# Designing a minibinder for a bacterial luciferase-like domain-containing protein

Target sequence: MMKIDAGIMINNPLEAGPAFKLVEDAGYDGAYTFEGAHDPFLPLVSAASQTNKIELITSIAVAFARNPMTLANIGYDLNLVSEGRFLLGLGSQIKPISLNVFQCHGLNRQHE

Starting binder sequence: NSLDEDQEADLDVRIYYDGKIVIEIPVDQPNAKALKKSFKLLKKVAKILEKGNGVLDSDALGKLIDEEKGDKDVSEVVDKLKKILNN

In silico complex, binder last:
């Protein structure tokens, strides 16, 4: 099964709505945030409010950085406001992100 | 909010095959037109991957690159596809 997603660096969570809407209008299957200088979850609230079909994804959030109950509450609310379009991608800390679904950097890893 | 040339990108696009990322391309400073055209180009790449059962046919990719290489709106995507073809 083929999917085409776009990862977006969001410096201001309030700007995520317009950005994700553009990605949705372009035809992408999903759009994702990732662990960087800013929280990956907050932009998705804005994105949920301004999109209708695109999957809204953390790819990835670092699991150990958050209490499990806090994470469950975040996931519940994002799923609620997105009407089921939220996908939780969790990973262990580290260098990034880039490495895995990052594991795609993994294109390079398969060539180790 | 523009990024320096080769250091960072504000958009990253991915093609998944069977749940795994098989192609990932950073794109600097996309506008709505470039975003749409990049998606359409990546759909064509995805079709090549599908026909090859996850293996990217070099001849088909080369033809696609030749068709698209005059289009400024997708030049970054085309450049990355050329690198994939040549490796």
């Amino acid at each position: 099964m083929m999917k085409i997603d776009a990862g977006i660096m969001i410096n201001n969570p309030l700007e995520a709505g317009p950005a994700f809407k553009l990605v949705e209008d372009a035809g992408y299957d999903g759009a994702y945030t990732f662990e960087g200088a800013h929280d990956p979850f907050l932009p998705l609230v804005s994105a949920a409010s301004q999109t209708n079909k695109i999957e809204l994804i953390t790819s990835i959030a670092v699991a150990f950085a958050r209490n499990p109950m806090t994470l469950a509450n975040i996931g519940y609310d994002l799923n609620l406001v997105s009407e089921g379009r939220f996908l939780l991608g969790l990973g262990s800390q580290i260098k990034p992100i880039s490495l895995n679904v990052f594991q795609c950097h993994g294109l390079n890893r398969q060539h180790e | 909010n523009s990024l320096d040339e080769d250091q960072e990108a504000d958009l990253d696009v991915r093609i998944y095959y069977d749940g795994k990322i098989v192609i990932e391309i950073p794109v600097d400073q996309p506008n709505a037109k470039a975003l749409k055209k990049s998606f359409k180009l990546l759909k064509k790449v995805a079709k090549i991957l599908e026909k090859g059962n996850g293996v990217l046919d070099s001849d088909a990719l080369g033809k696609l690159i030749d068709e698209e290489k005059g289009d400024k709106d997708v030049s970054e995507v085309v450049d990355k596809l050329k690198k994939i073809l040549n490796n």

All structures and binding outcomes here come from a model, and none is measured.

## Tyr16Met/Phe39Lys

What happens when the binder's first strand and first helix each lose an aromatic residue?

Prediction: Computed binding goes up, and this mutant becomes the incumbent. Like Phe39, Lys39 rests against target Ile4, Gly27 and Tyr28, but it trades contact with Ala26 for hydrogen bonds to the Gly27 backbone and Tyr28. Met16 stays paired with target Lys3 while releasing Asp5 and Val101. The binder shifts, and its Arg14 gains a salt bridge to target Asp5. These polar links may explain the gain, though neither edit is tested alone.

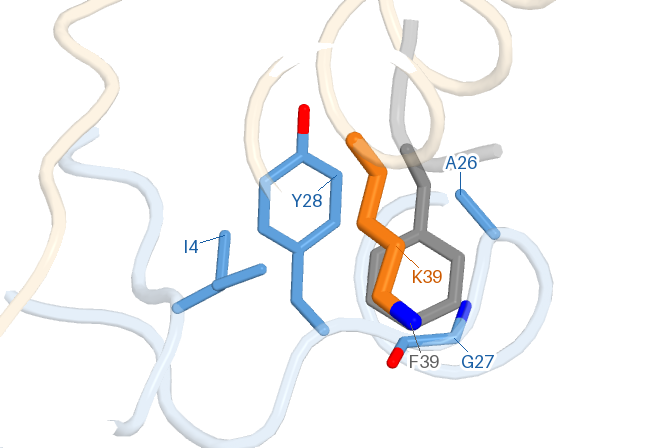
Phe39Lys beside target Ile4, Ala26, Gly27 and Tyr28, with the old side chain gray, the new one orange and target residues blue. In every panel, a dashed line is a polar contact in that particular model; the text follows the consensus of the predictions, so the two can differ.

## Glu5Trp/Leu11Arg/Glu24Pro

How does a mutant altered in the opening loop and both strands fare?

Prediction: It underperforms badly in silico. Trp5 only grazes target Lys95. Arg11 exchanges light contact with target Ala6, Gly7 and Ile8 for a backbone hydrogen bond to Tyr32, which Pro24 no longer reaches. Binder Asp10 loses its backbone bond to target Met9. Proline lacks an amide hydrogen and may disturb the second strand.

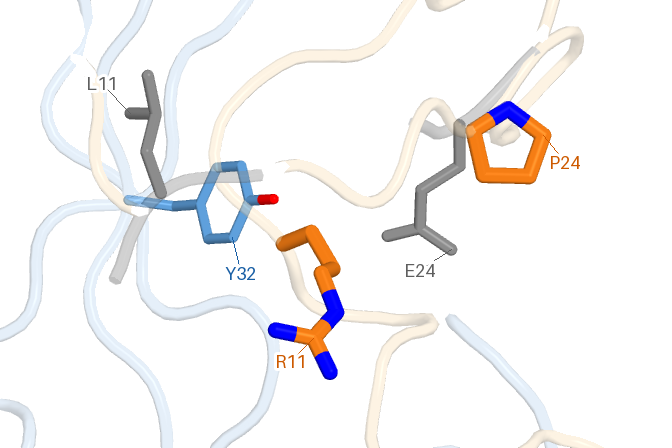
Leu11Arg and Glu24Pro near target Tyr32, with the old binder overlaid on the new pose.

## Glu24Gln/Asp28Pro

Does removing acids from the second strand and the following loop matter?

Prediction: Computed binding holds level, so the incumbent stays. Gln24 hydrogen-bonds to target Tyr32, which Glu24 only brushes, while binder position 28 has no lasting target contact either way. An extra hydrogen bond need not pay, perhaps because water offers a similar one.

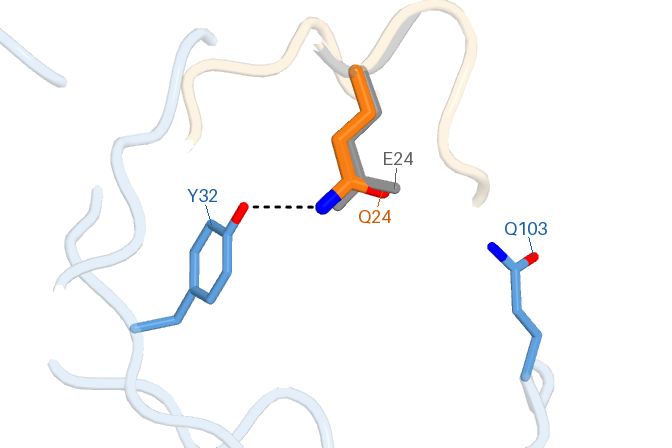
Glu24Gln with target Tyr32 and Gln103.

## Asp4Asn/Met16Gln/Leu35Phe

What follows from amides in the opening loop and first strand, plus a ring in the first helix?

Prediction: The mutant is much less likely to bind, by the model. Leu35 lies against target Leu22, Val23, Ala26 and Tyr28; Phe35 loses Leu22 and Ala26, suggesting that a ring fits this patch poorly. Gln16 adds a hydrogen bond to target Asp5 but may share the blame. Binder position 4 stays off the interface.

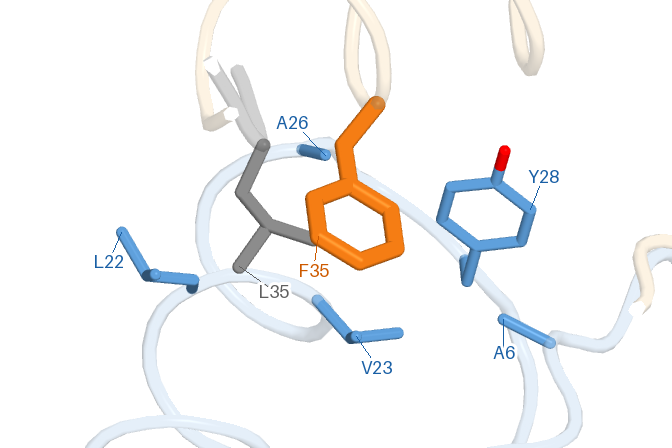
Leu35Phe among target Ala6, Leu22, Val23, Ala26 and Tyr28.

## Ile21Val/Leu35Asn/Leu42Met

What is the effect of replacing aliphatic residues in the second strand and first helix?

Prediction: The edits are predicted to weaken binding. Asn35 retains only target Ala26, plausibly because a small polar group covers a greasy surface poorly. Val21 loses target Leu99, while Met42 keeps leucine's contact with target Ile4. Binder Arg14 also loses its salt bridge to target Asp5.

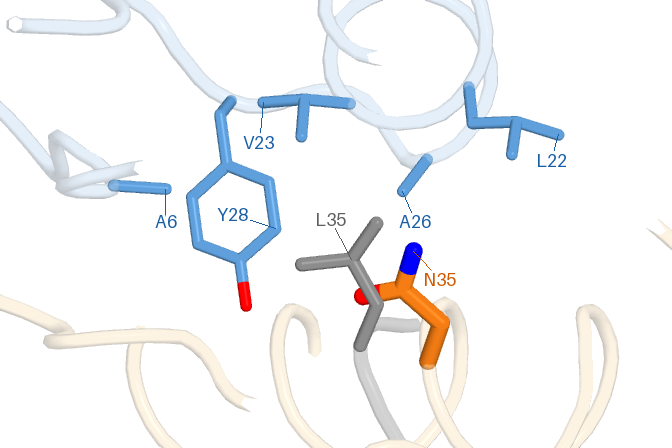
Leu35Asn facing target Ala6, Leu22, Val23, Ala26 and Tyr28.

## Leu3Arg/Lys39Gln/Glu50Asp

How do polar edits in the opening loop and first helix compare with the incumbent?

Prediction: The two are about even in silico, and the incumbent remains. Gln39 loses target Ile4 but preserves the hydrogen bonds to Gly27 and Tyr28, so a donor may matter more here than a positive charge. The shorter Asp50 only skims target Met2, and binder position 3 stays clear of the target.

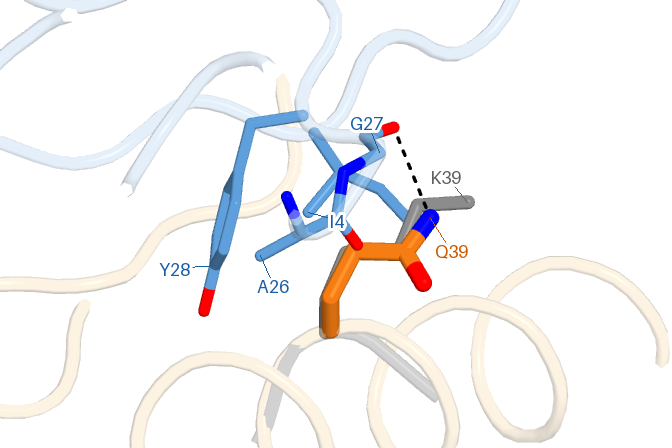
Lys39Gln beside target Ile4, Ala26, Gly27 and Tyr28.

## Gln7Ser/Tyr17Ala/Ile21Pro

What do smaller residues in the opening loop and both strands do?

Prediction: They are computed to be neutral together, and are not kept. Ala17 holds target Met2 but releases Met1, Pro21 gives up target Leu99, and position 7 remains unengaged. These contacts may be dispensable, or offset by new ones such as binder Ile15 against target Ile4.

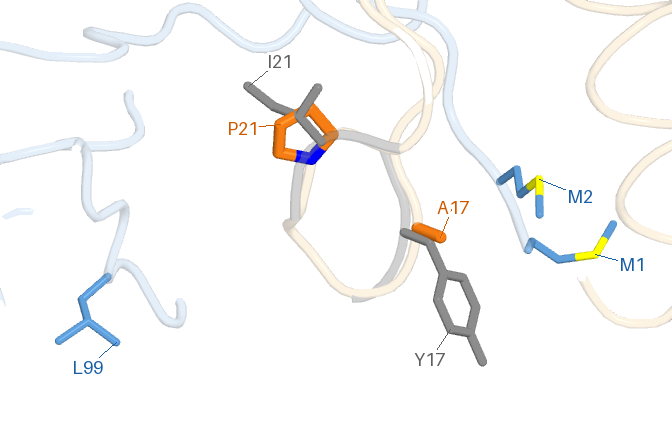
Tyr17Ala and Ile21Pro with target Met1, Met2 and Leu99.

## Ala9Met/Lys83Val

Does more hydrophobic character in the opening loop and third helix change anything?

Prediction: Computed binding scarcely moves, leaving the incumbent in place. The binder's new methionine brushes target Ile8 and Ala19 instead of target Met9, probably burying too little surface to count. Binder position 83 makes no steady contact before or after.

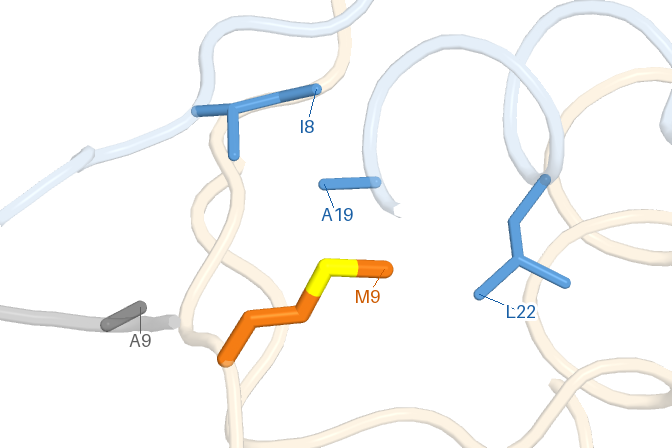
Ala9Met near target Ile8, Ala19 and Leu22, with the old binder overlaid on the new pose.

## Asp12Glu/Leu42Gln

What comes of a longer acid in the first strand and an amide in the first helix?

Prediction: The pair is computed to be strongly unfavorable. Glu12 keeps the hydrogen bonds to target Gly7 and Tyr32 but stops packing against Tyr32 and Phe34. Gln42 still meets target Ile4, setting a polar group against a hydrocarbon, which may be costly. The binder shifts, and its Ile15, Tyr17 and Leu35 lose contacts.

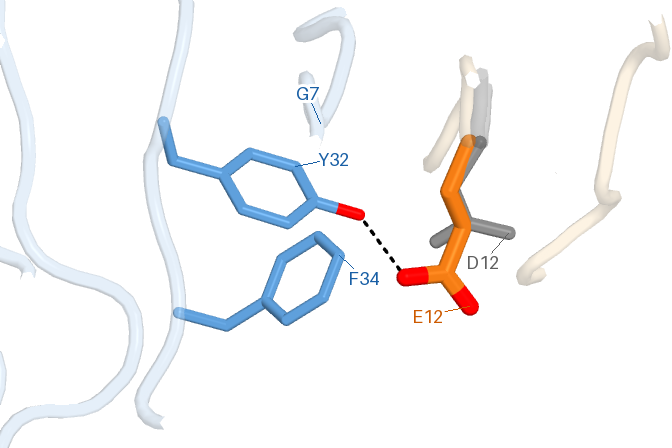
Asp12Glu with target Gly7, Tyr32 and Phe34.

## Asp4Asn/Ala9Met

How do these opening-loop edits behave together?

Prediction: The mutant is about as likely to bind as the incumbent, by the model, and is set aside. Asn4 remains away from the target, and the methionine again just grazes target Ile8 and Ala19. This suggests that the earlier drop with Asp4Asn/Met16Gln/Leu35Phe stems from binder position 16, 35 or both.

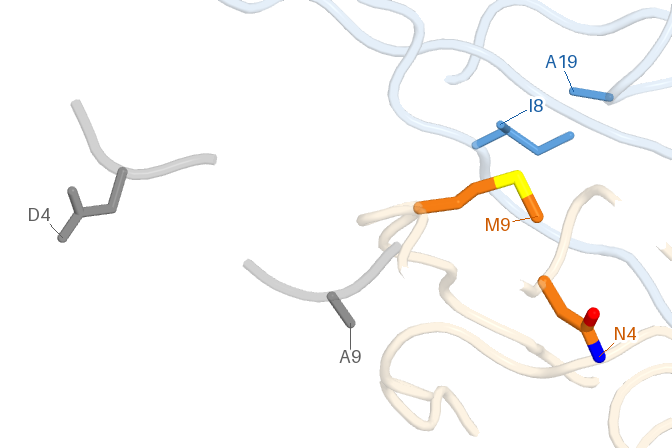
Ala9Met and Asp4Asn, with target Ile8 and Ala19 drawn and the old binder overlaid on the new pose.

## Gln7Glu/Arg14Lys/Lys39Leu

What if charges are rearranged across the opening loop, first strand and first helix?

Prediction: Computed binding goes down sharply. Lys14 still reaches target Tyr32 and Ser59 but lacks arginine's packing and salt bridge with Asp5. Leu39 keeps the packing on target Ile4, Gly27 and Tyr28 without lysine's hydrogen bonds. Either loss could be responsible, whereas Glu7 stays out of contact.

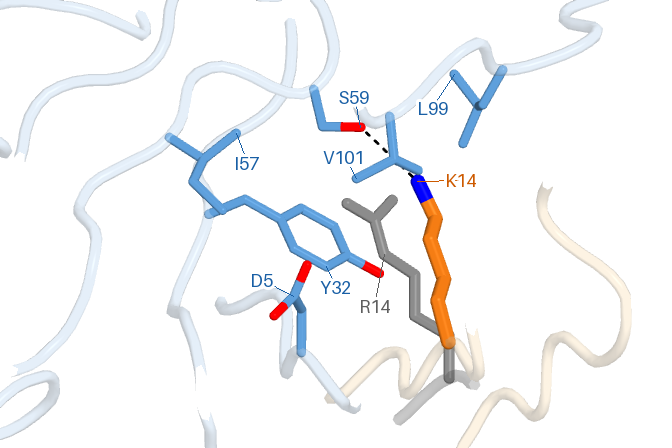
Arg14Lys among target Asp5, Tyr32, Ile57, Ser59, Leu99 and Val101.

## Asn1Ser/Leu11Val/Lys83Val

How do shorter side chains at the N-terminus, first strand and third helix perform?

Prediction: This mutant outperforms the incumbent in silico and replaces it. Binder positions 1 and 83 have no steady target contact. Val11 brushes target Ala6 and Gly7, dropping leucine's light touch on Ile8. As the binder shifts, its Ile15 gains target Ile4, while other packing is lost. The contacts do not explain the gain; valine's preference for strands is one possibility.

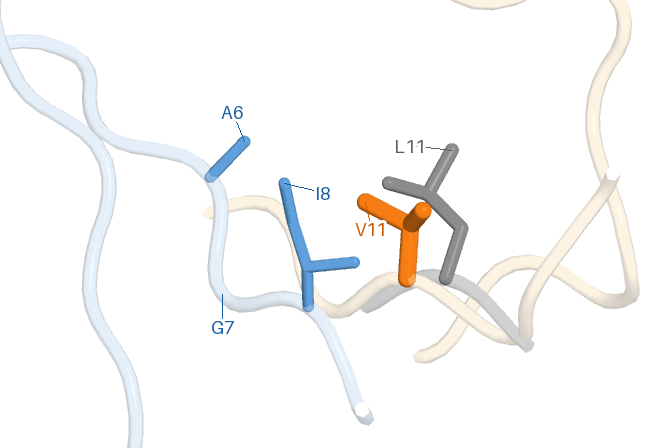
Leu11Val alongside target Ala6, Gly7 and Ile8.

## Ala9Met/Glu24Gln

What do these loop and second-strand edits do in the new incumbent?

Prediction: Computed binding is essentially unchanged, so neither is adopted. The methionine now settles against target Ile8, Ile10 and Ala19, where alanine makes only glancing contacts. Gln24 repeats the hydrogen bond that Glu24 now makes to target Tyr32. Even fuller packing from this loop seems to add little.

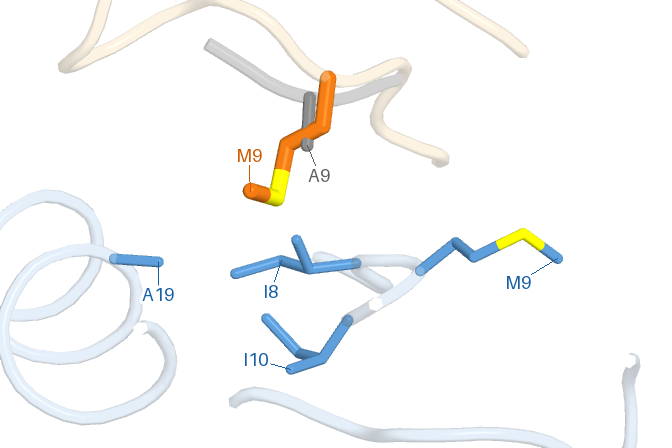
Ala9Met with target Ile8, Met9, Ile10 and Ala19.

## Arg14Leu/Ile21Ala/Leu42Lys

What happens when the first strand loses a charge, the second loses bulk and the first helix gains a charge?

Prediction: The edits are predicted to weaken binding greatly. The model finds no reliable placement for the binder, so new contacts cannot be read. Leucine cannot reproduce Arg14's polar links to target Asp5 and Ser59, and Lys42 would bring a charge toward target Ile4. Ile21 has only faint contact with target Leu99 and Gln103 to lose.

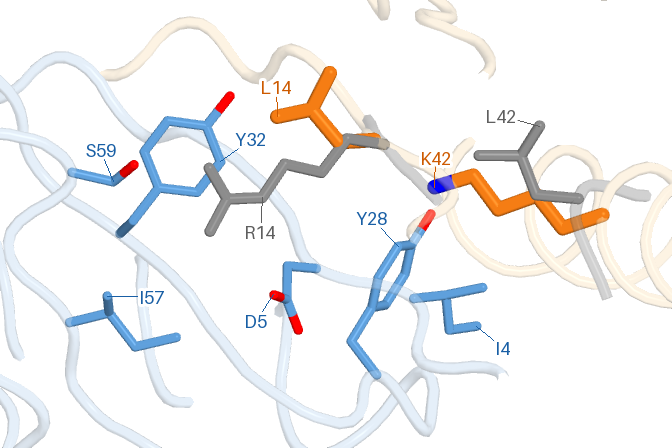
Arg14Leu and Leu42Lys with target Ile4, Asp5, Tyr28, Tyr32, Ile57 and Ser59.

## Tyr17Arg/Glu24Asp/Ser38Pro

How does the binder respond to edits in both strands and a proline in its first helix?

Prediction: It underperforms by a wide margin in silico. Arg17 leaves target Met1 and Met2 to form salt bridges with Asp5 and Glu55, but also approaches the positive Lys3. Asp24 loses target Tyr32. Pro38, like serine, only skims target Tyr28 and may distort the helix. New salt bridges do not guarantee a better prediction.

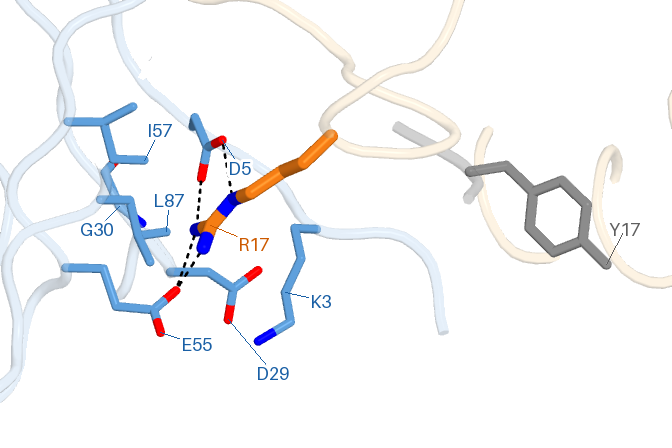
Tyr17Arg near target Lys3, Asp5, Glu55 and Ile57, with the old binder overlaid on the new pose.

## Lys20Met/Lys39Ile

What if lysines in the second strand and first helix become hydrophobic?

Prediction: The mutant is less likely to bind, by the model. Met20 loses lysine's contact with target Phe102. Ile39 preserves the packing on target Ile4, Gly27 and Tyr28 but cannot donate a side-chain hydrogen bond to Gly27, consistent with that bond being useful.

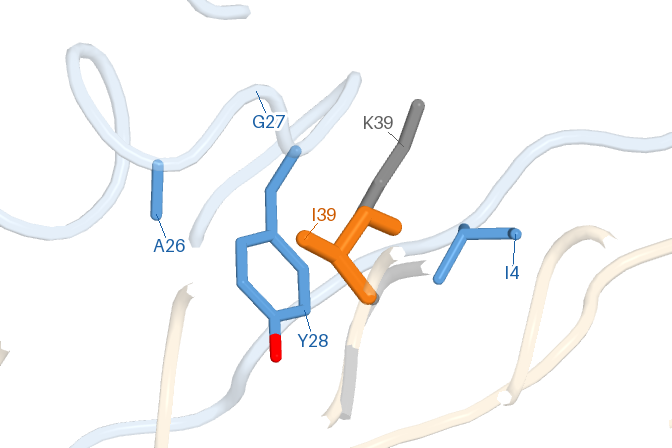
Lys39Ile beside target Ile4, Ala26, Gly27 and Tyr28.

## Met16Glu/Leu35Val/Lys39Val

What results from an acid in the first strand and valines in the first helix?

Prediction: Computed binding goes down steeply. Glu16 stays paired with target Lys3 but sits near Asp5, where repulsion is likely. Val39 loses target Gly27 altogether. Val35 keeps target Tyr28 and adds Leu22, though valine's low helix propensity may count against it at both positions.

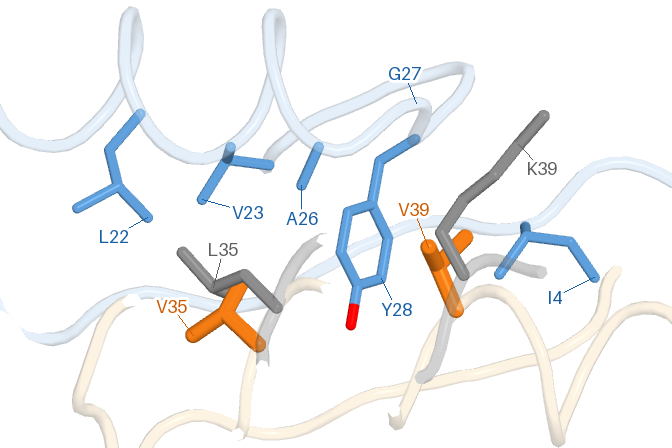
Lys39Val and Leu35Val with target Ile4, Leu22, Val23, Ala26, Gly27 and Tyr28.

## Asp12Met/Arg14Tyr

What is the effect of removing opposite charges from the first strand?

Prediction: The mutant matches the incumbent in silico without displacing it. Backbone pairing with target Gly7 and Asp5 persists. Tyr14 gives up the Asp5 salt bridge and Ser59 hydrogen bond, yet lies against target Asp5, Ala6 and Tyr32. A broad, flat side chain may therefore matter more than charge, though Met12 could be compensating.

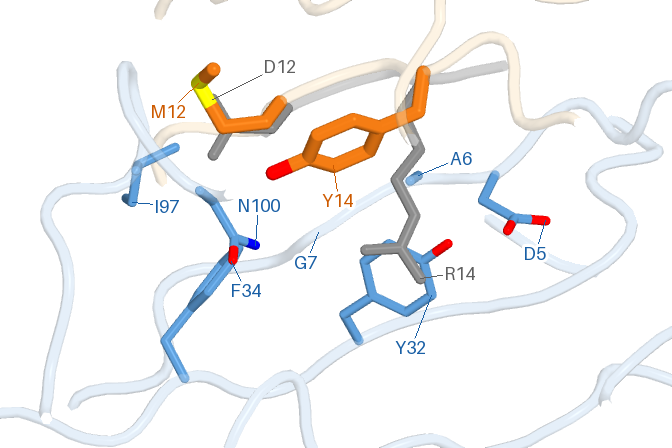
Arg14Tyr and Asp12Met with target Asp5, Ala6, Gly7, Tyr32 and Phe34.

## Asn1Ser/Leu11Val/Tyr16Met/Phe39Lys/Lys83Val

The best design overall carries these edits. It far outperforms the starting binder in silico, and its interface is modelled with confidence.

Final binder sequence: SSLDEDQEADVDVRIMYDGKIVIEIPVDQPNAKALKKSKKLLKKVAKILEKGNGVLDSDALGKLIDEEKGDKDVSEVVDKLKVILNN

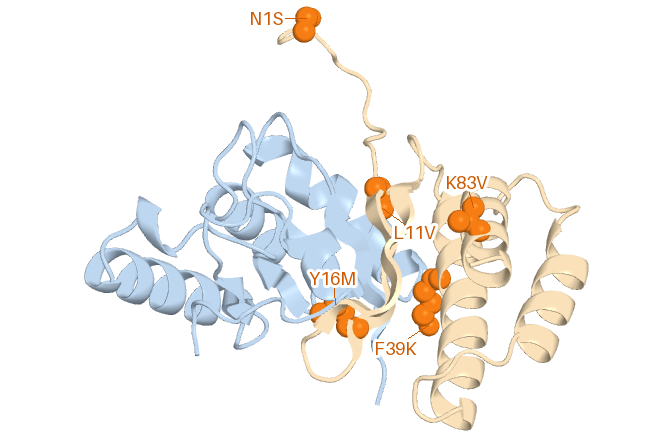
The final complex, with the target pale blue, the binder pale orange and side chains that differ from the start as orange spheres.

## What this target wants from a binder

The predictions favor a strand whose positions 12, 14 and 16 pair through the backbone with target Gly7, Asp5 and Lys3. Binder Val13, Ile15 and Tyr17 add packing against target Tyr28, Ile4, Met2 and Met1, although alanine is tolerated at 17. Position 14 appears to need a broad side chain over target Asp5 and Tyr32: arginine, or tyrosine alongside Met12. The best design also has valine at 11 and methionine at 16.

In the binder's first helix, the model favors leucine at 35 against target Tyr28 and at 42 against target Ile4, with Ala46, Leu49 and Glu50 covering target Met2. Position 39 does best with a long donor, lysine or glutamine, reaching the backbone of target Gly27.

Since edits always come in groups, the cautions are inferences. Computed binding falls in mutants with lysine or leucine at 14, glutamine or glutamate at 16, an aliphatic residue at 39, or any tested replacement at 35 or 42. Glutamate at 12, arginine at 11 or 17, and proline at 24 or 38 are also suspect. Extra packing from loop position 9 brings no predicted benefit.